# Nanobody design against a DUF1127 domain-containing protein

The starting nanobody covers a largely helical surface of a DUF1127 domain-containing protein from Pseudomonadota, where aromatic and methionine side chains lie among charged ones. All structures and outcomes here are computed by a predictive model, and real binding may differ.

Target sequence: MATEHSTKPMPLRLHIAQFQWANAMMRAANRALARGDEAALARIGFSAEHVDELRQSGGFPERVFRANYRTIAYLRRHGGRHAH

Starting nanobody: EVQLVESGGGLVQPGGSLRLSCAASGVTFDFSTMGWFRQAPGKGREFVATHSKFLSLGRTNYADSVKGRFTISRDNAGNSVYLQMNSLRAEDTAVYYCLFGVGPPPRLSSRYNYWGQGTQVTVSS

Backbone model:
Amino acid sequence: MATEHSTKPMPLRLHIAQFQWANAMMRAANRALARGDEAALARIGFSAEHVDELRQSGGFPERVFRANYRTIAYLRRHGGRHAH
Amino acid sequence: EVQLVESGGGLVQPGGSLRLSCAASGVTFDFSTMGWFRQAPGKGREFVATHSKFLSLGRTNYADSVKGRFTISRDNAGNSVYLQMNSLRAEDTAVYYCLFGVGPPPRLSSRYNYWGQGTQVTVSS
């Protein structure tokens, strides 16, 4: 794709999908951490440094998921067209 | 709405300095990457620097061409990123674009979905 400067707004669906994907990945990471499966964490894409931070934190806290859900809700309310 | 607002571009002589700023609104920043790409006339987009936030962990990455001269930083709330550019050279002339992405940096750096409109940096001898 010619990538030198698309200035069009990203479609709302893709914005929302990005945050939904992030939440799904973080839930998979929490499940892998709970079962001690560090290979699964690496397959998701976390470096050893990220795994150490995640282990020390006890996984992604629920506040991160809630923040993403709030962003999704915000995008649904305010990401619609303004120029009717 | 997610918006990225860049500032700090301008005209500067070789050896000079500039500080670029980018503020994001309408998103949460606990697990995200912000940074800068640039595009010079007649060239493709070039990675410059990123700051990836992962809970309390912050990680920076730089293109080899800017290491030692440019420094990326991010405020504690994580909604603003800065690029301090020192020892500027003619080859640094480009439009600098702020970027924002959600998720783990190594797999998502090529998939950043939010771009600013760009700020022009011109280094003229």
């Amino acid at each position: 794709m010619a990538t030198e400067h698309s200035t069009k707004p990203m479609p709302l669906r893709l914005h929302i999908a990005q945050f939904q994907w992030a939440n799904a990945m973080m839930r998979a990471a929490n499940r892998a951490l709970a079962r001690g499966d560090e290979a699964a964490l690496a397959r998701i894409g976390f470096s050893a440094e990220h795994v150490d931070e995640l282990r020390q934190s006890g996984g992604f806290p629920e506040r991160v998921f809630r923040a993403n859900y709030r962003t999704i809700a915000y995008l649904r309310r305010h990401g619609g067209r303004h120029a009717h | 709405e997610v918006q990225l607002v860049e500032s700090g571009g301008g005209l500067v002589q070789p050896g000079g300095s500039l500080r670029l700023s980018c503020a994001a609104s309408g998103v949460t920043f606990d697990f995200s990457t912000m940074g800068w790409f640039r595009q010079a006339p007649g060239k493709g987009r070039e990675f410059v620097a990123t700051h990836s936030k992962f809970l309390s962990l912050g990680r920076t990455n730089y293109a080899d061409s800017v290491k030692g001269r440019f420094t990326i930083s991010r405020d504690n709330a994580g909604n603003s990123v800065y690029l301090q550019m020192n020892s500027l050279r003619a080859e640094d002339t480009a439009v600098y674009y702020c970027l924002f992405g959600v998720g783990p940096p190594p797999r998502l750096s090529s998939r950043y979905n939010y771009w600013g409109q760009g700020t022009q940096v011109t280094v003229s001898s």

Numbering is sequential along each chain, without an antibody scheme. Of the binding loops, CDR1 meets the target around Met26 and Arg63, CDR2 from Phe46 to Phe60, and CDR3 mainly from Met10 to Trp21. Every replacement is made in the nanobody and compared with the current lead, initially the starting design.

## 1. Phe54→Tyr + Tyr114→Arg

These replacements in CDR2 and CDR3 are predicted to destabilize the complex. Phe54 lies against the target's Phe46, His50, Glu53, Leu54 and Phe60, while Tyr114 hydrogen-bonds to its His15. Both new side chains are more polar, but the variant has no reliable placement and either could be responsible.

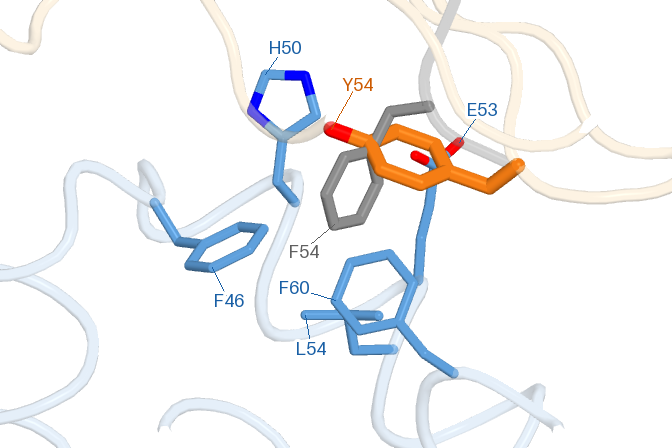
Phe54→Tyr beside the target's Phe46, His50 and Phe60, with the old side chain gray, the new one orange and target residues blue. The close-ups each come from a single predicted structure, whose polar contacts are dashed; the discussion ignores those that don't recur across predictions.

## 2. Arg107→Gln

With Arg107→Gln in CDR3, the nanobody is predicted to bind more weakly. The arginine only grazes the target's Gly45, so its contacts do not explain why the neutral amide leaves the binding position uncertain.

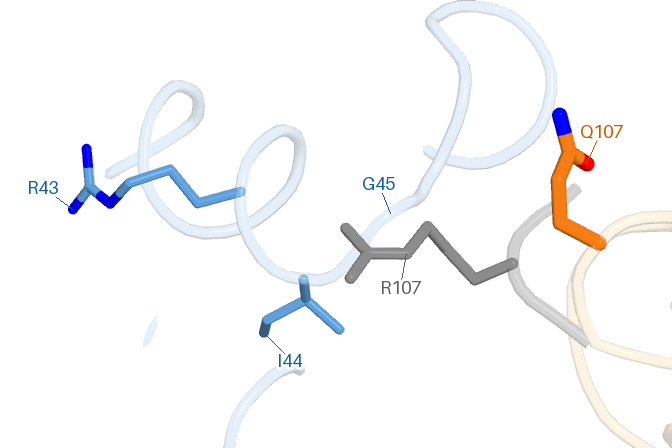
Arg107→Gln near the target's Arg43, Ile44 and Gly45, with the variant overlaid on the earlier pose.

## 3. Leu55→Phe + Leu57→Tyr

Placing these aromatics in CDR2 is predicted to destabilize the complex. Leu55 contacts the target's Glu53, Leu54 and Phe60, and Leu57 its Glu49, His50 and Glu53. Rigid rings may fit this helix face less well than leucines, though no dependable pose emerges to show it.

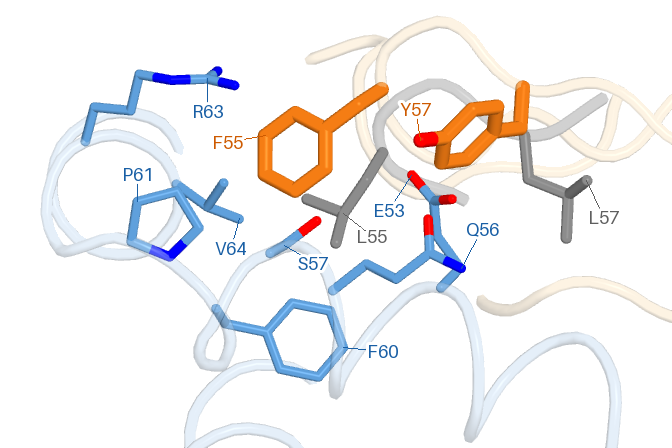
Leu55→Phe + Leu57→Tyr near the target's Glu53, Ser57 and Phe60, superimposed on the earlier pose.

## 4. Asn113→Tyr + Tyr114→Phe

These neighboring CDR3 replacements are predicted to stabilize the complex, and the design becomes the current lead. Tyr113 gives up the asparagine's hydrogen bond to the target's Gln18 and only brushes Gln18 and Met10. Phe114 cannot hydrogen-bond to the target's His15, but rests against both His15 and Phe19.

The nanobody also shifts, bringing its Val102 against the target's Ala22 and giving its Tyr112 a backbone hydrogen bond to Gln18. Added nonpolar contact may outweigh the lost bonds, although neither replacement is isolated.

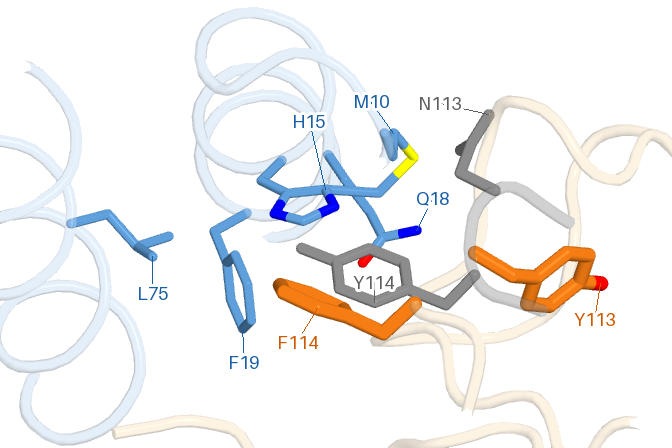
Asn113→Tyr + Tyr114→Phe with the target's Met10, His15, Gln18 and Phe19.

## 5. Phe100→Gly

Phe100→Gly in CDR3 is predicted to destabilize the complex severely. The ring makes only marginal contact with the target's Gln18, yet the variant cannot be placed reliably. Phe100 may support the shape of the loop, which flexible glycine would loosen.

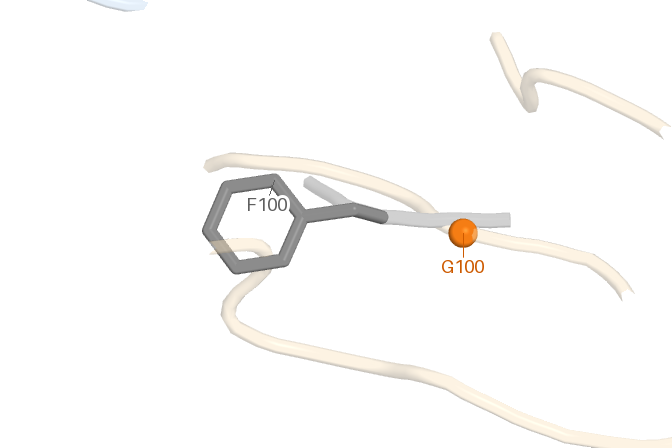
Phe100→Gly, with no target residue close enough to be drawn.

## 6. Phe54→Trp + Leu57→Thr + Arg111→Met

This design, altered in CDR2 and CDR3, is predicted to bind more weakly. It enlarges the ring beside the target's Phe46 and Phe60, shortens the side chain over Glu49 and Glu53, and removes a charge near Glu4. Without a trustworthy pose, these effects cannot be separated.

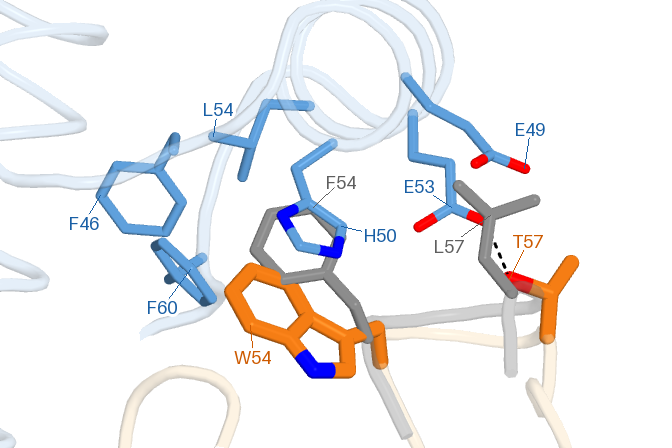
Phe54→Trp + Leu57→Thr among the target's Phe46, Glu49, Glu53 and Phe60.

## 7. Phe31→Asn

Phe31→Asn in CDR1 is predicted to weaken binding. The phenylalanine sits against the target's Met26 and Phe60, a hydrophobic patch that a small polar amide probably covers poorly. No well-defined complex is obtained.

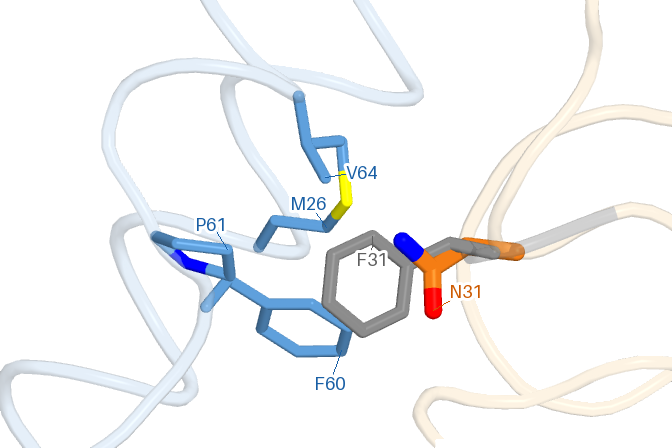
Phe31→Asn facing the target's Met26 and Phe60.

## 8. Phe31→His + Phe114→Pro

Together, these CDR1 and CDR3 replacements are predicted to destabilize the complex. Histidine offers the target's Met26 and Phe60 a more polar ring, while proline removes the aromatic partner of His15 and Phe19 and constrains the backbone. Either could account for the unresolved pose.

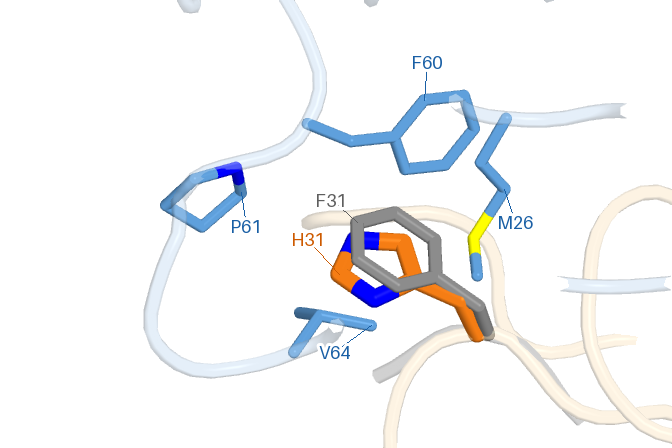
Phe31→His beside the target's Met26, Phe60 and Val64.

## 9. Leu57→Asp + Val102→Ile + Ser110→Trp

Combining these CDR2 and CDR3 replacements is predicted to weaken binding sharply. Aspartate puts negative charge where Leu57 meets the target's Glu49 and Glu53, making repulsion plausible. However, Ile102 also adds bulk near the target's Gln18, Phe19 and Ala22, as Trp110 does near Glu4, and no credible pose distinguishes the causes.

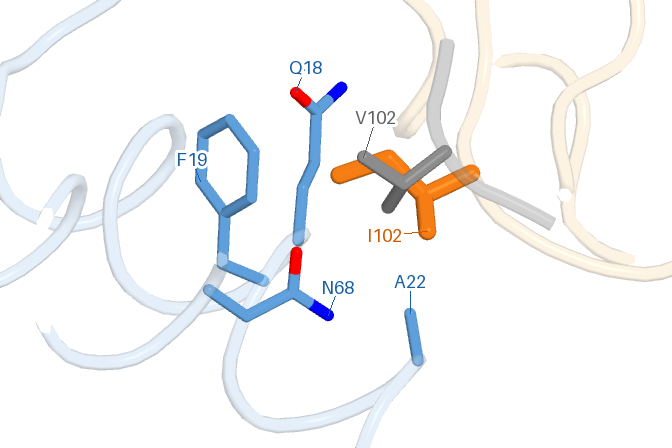
Val102→Ile against the target's Gln18, Phe19 and Ala22.

## 10. Phe54→His

On its own, Phe54→His in CDR2 is predicted to destabilize the complex. The binding position becomes uncertain, suggesting that the site formed by the target's Phe46, His50, Glu53, Leu54 and Phe60 prefers phenylalanine to a smaller polar ring.

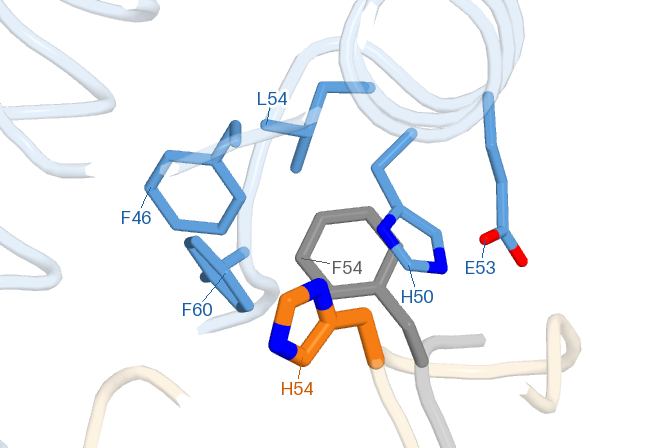
Phe54→His amid the target's Phe46, His50, Leu54 and Phe60.

## 11. Arg111→Glu

With the CDR3 charge reversal Arg111→Glu, the nanobody is predicted to bind more tightly, and this design becomes the current lead. Arginine lightly touches the target's Glu4, Met10 and Leu14, whereas glutamate skims only the latter pair. These faint contacts do not explain the gain.

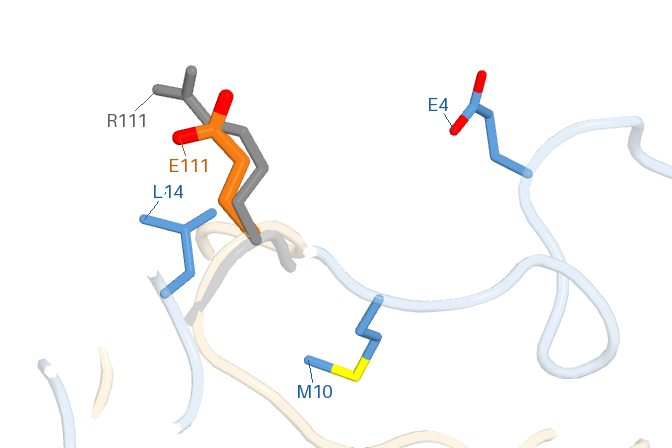
Arg111→Glu near the target's Glu4, Met10 and Leu14.

## 12. Thr28→Ser

Thr28→Ser in CDR1 is predicted to leave binding essentially unchanged, so the current lead stays. Threonine grazes the target's Ala67, while serine settles against Val64. The nanobody's Glu1 meanwhile loses a hydrogen bond to the target's Tyr74, perhaps offsetting the new contact.

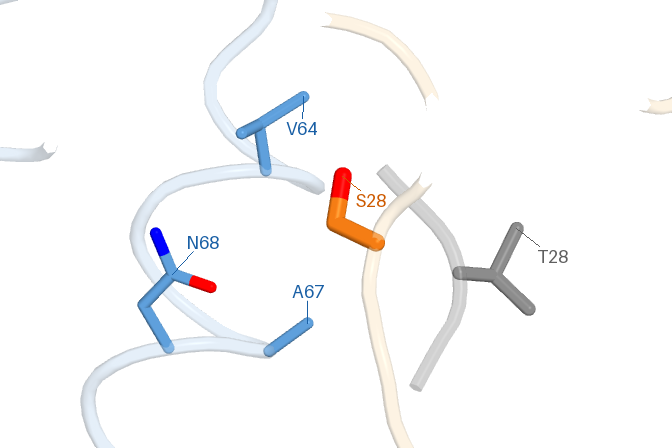
Thr28→Ser alongside the target's Val64, Ala67 and Asn68.

## 13. Phe29→Leu + Gly101→Glu

This pairing of CDR1 and CDR3 replacements is predicted to destabilize the complex. Position 29 has no persistent target contact before or after, and position 101 loses its slight touch on the target's Gln18. The nanobody shifts, and its Asp30, Phe31 and Leu55 part from Val64, Met26 and Phe60, respectively. The cost therefore appears indirect, possibly through loop shape.

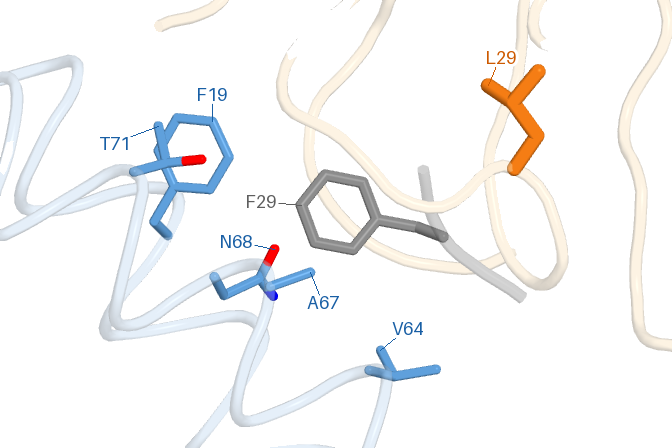
Phe29→Leu with the target's Phe19, Val64 and Asn68.

## 14. Ser56→Tyr

The design carrying Ser56→Tyr in CDR2 is predicted to bind much more weakly. Serine hydrogen-bonds to the target's Glu53 through both backbone and side chain. Tyrosine carries its hydroxyl much farther out and probably cannot reproduce that geometry, and no convincing pose is found.

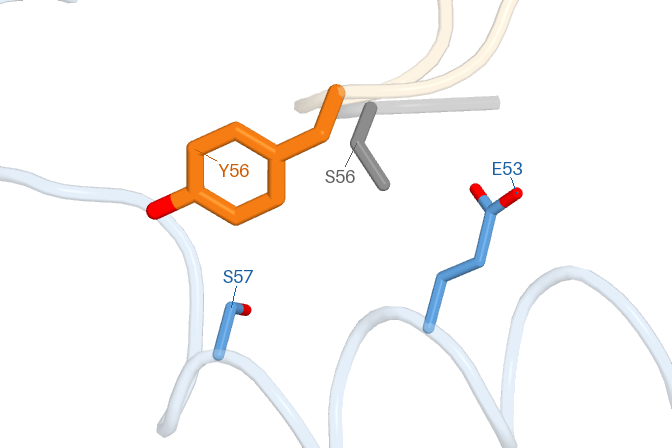
Ser56→Tyr next to the target's Glu53 and Ser57.

## 15. Phe54→Tyr + Ser56→Ile + Tyr113→Gly

These replacements across CDR2 and CDR3 are predicted to destabilize the complex. In a shifted pose, Tyr54 retains the target's Phe46 and His50 but loses Glu53, Leu54 and Phe60. Ile56, lacking a hydroxyl, keeps only the backbone bond to Glu53.

Gly113 gains a backbone hydrogen bond to the target's His15, and the nanobody's Thr28 reaches Ala67 and Asn68. These additions apparently fail to compensate for the diminished CDR2 contact.

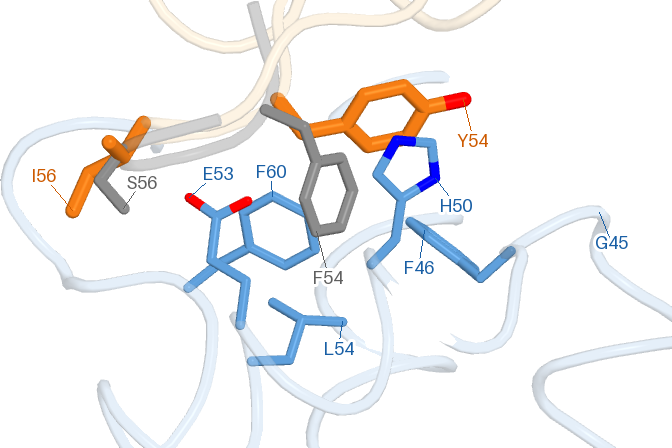
Phe54→Tyr + Ser56→Ile with the target's Phe46, His50, Glu53 and Phe60.

## 16. Val27→Leu + Thr28→Ser + Tyr113→Asn

This combination in CDR1 and CDR3 is predicted to stabilize the complex substantially, and it becomes the current lead. The longer Leu27 reaches the target's Thr71, where valine had no lasting contact, and Ser28 skims Val64, Ala67 and Asn68. Asn113, the starting residue restored, hydrogen-bonds to His15 and Gln18 and lies against Phe19, replacing the tyrosine's faint contacts.

As the pose shifts, the nanobody's Val2 meets the target's Tyr74 and its Phe31 adds Trp21 and Ala22. Lost contacts include that of Phe114 with the target's His15. Since Thr28→Ser was neutral alone, positions 27 and 113 are likelier contributors, but neither is isolated.

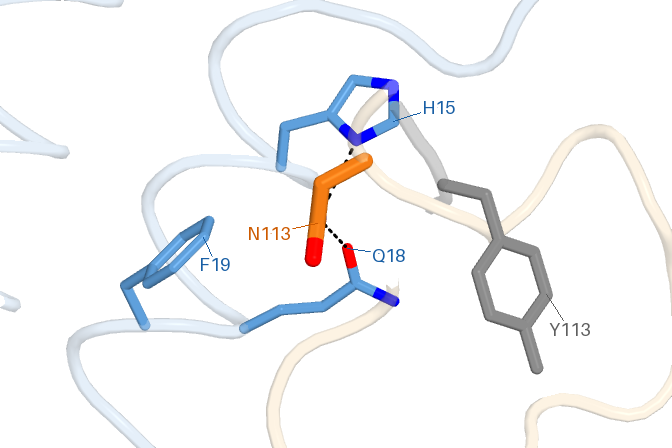
Tyr113→Asn with the target's His15, Gln18 and Phe19, the old binder overlaid on the new pose.

## 17. Gly26→Leu + Ser109→Arg

With these CDR1 and CDR3 replacements, the nanobody is predicted to bind more weakly. Leu26 turns a glancing contact with the target's Thr71 into a backbone hydrogen bond. Arg109 lies along the target's Glu4 and Ser6, but exchanges serine's backbone and side-chain bonds with Glu4 for a bond to that residue's backbone. The nanobody's Leu108 also leaves Glu4 and its Phe31 leaves Trp21 and Ala22, losses that may outweigh new contacts with Met25 and Leu54.

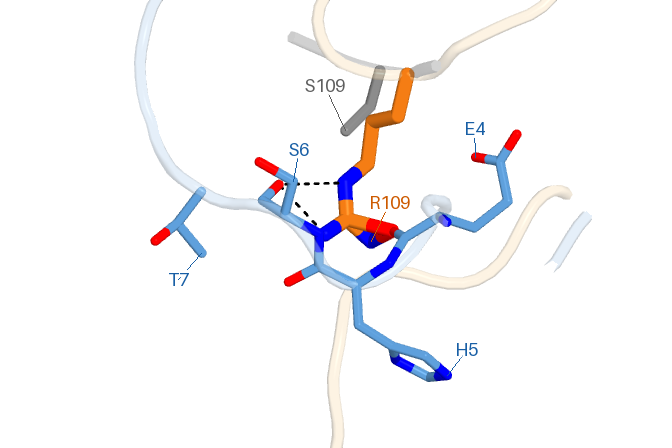
Ser109→Arg beside the target's Glu4, His5 and Ser6.

## 18. Pro104→Met + Ser110→Trp

Enlarging these CDR3 residues is predicted to destabilize the complex. Position 104 moves from the target's Trp21 to His50, and Trp110 keeps none of serine's light contacts with Glu4, Lys8, Met10 and His15. The nanobody's Leu108 contact and Ser109 backbone bond with Glu4 also disappear, suggesting a disturbed loop.

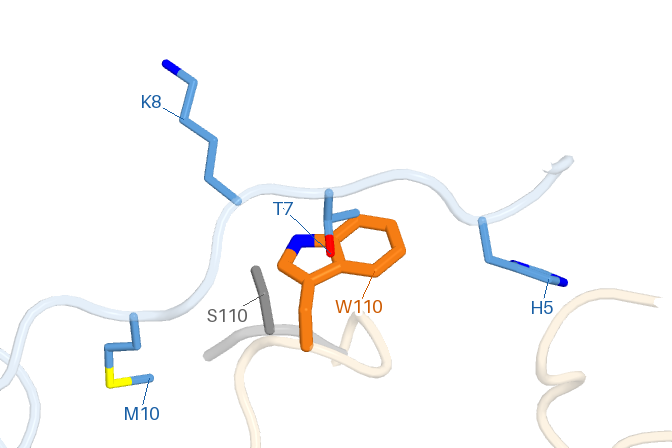
Ser110→Trp near the target's Thr7, Lys8 and Met10.

## 19. Phe100→Ile + Leu108→Arg

These CDR3 replacements are predicted to destabilize the complex markedly. Ile100 loses the ring's contact with the target's Phe19, and Arg108 loses leucine's contact with Glu4 despite its complementary charge. Farther away, the nanobody's Val2 leaves Tyr74 and its Phe31 trades Trp21 and Ala22 for Met25. The result fits a need for phenylalanine at position 100, though Arg108 may contribute.

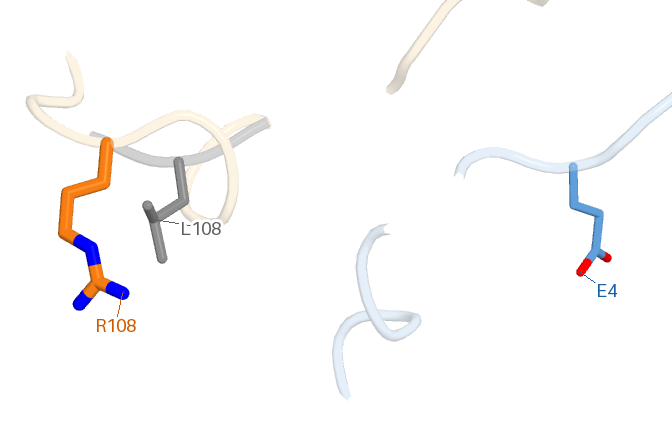
Leu108→Arg with the target's Glu4.

## The final design and the target's preferences

Design 16 is the best overall and is predicted to bind much more tightly than the start, with a confidently modelled interface. Its net changes are Val27→Leu + Thr28→Ser + Arg111→Glu + Tyr114→Phe.

Final nanobody: EVQLVESGGGLVQPGGSLRLSCAASGLSFDFSTMGWFRQAPGKGREFVATHSKFLSLGRTNYADSVKGRFTISRDNAGNSVYLQMNSLRAEDTAVYYCLFGVGPPPRLSSEYNFWGQGTQVTVSS

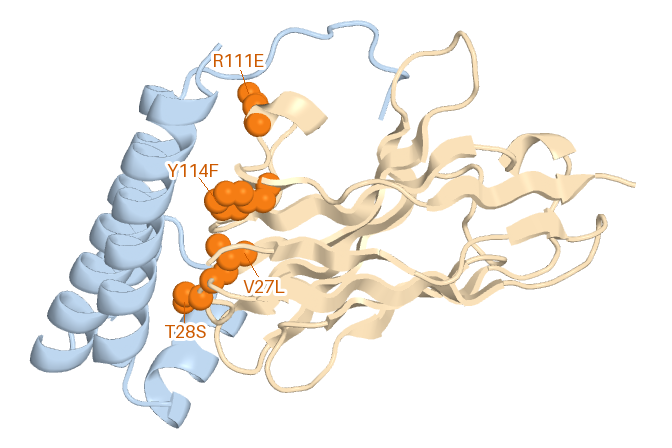
The final complex, with the target pale blue, the nanobody pale orange and side chains that differ from the start as orange spheres.

The predictions favor phenylalanine at nanobody position 54, against the target's Phe46, Leu54 and Phe60; at 31, against Trp21, Met26 and Phe60; and at 100, against Phe19. They also favor a small hydroxyl side chain at 56 for the target's Glu53, and glutamate over arginine at 111.

Other preferences rest on combined replacements and are less certain. These include leucines at 55 and 57 along the Glu53 helix, Leu27 against the target's Thr71, Asn113 bonding to His15 and Gln18, and Phe114, which ends up against Thr71, Tyr74 and Leu75. The nanobody's Leu108 and Ser109 hold the target's Glu4, while its Asp30, never varied, forms a salt bridge with Arg63.

The predictions disfavor polar side chains at 31 and 54, bulk at 56 and loss of the ring at 100. Negative charge at 57 and large residues at 109 or 110 are also suspect. Sparse contact does not make a position free to change, as Arg107 shows.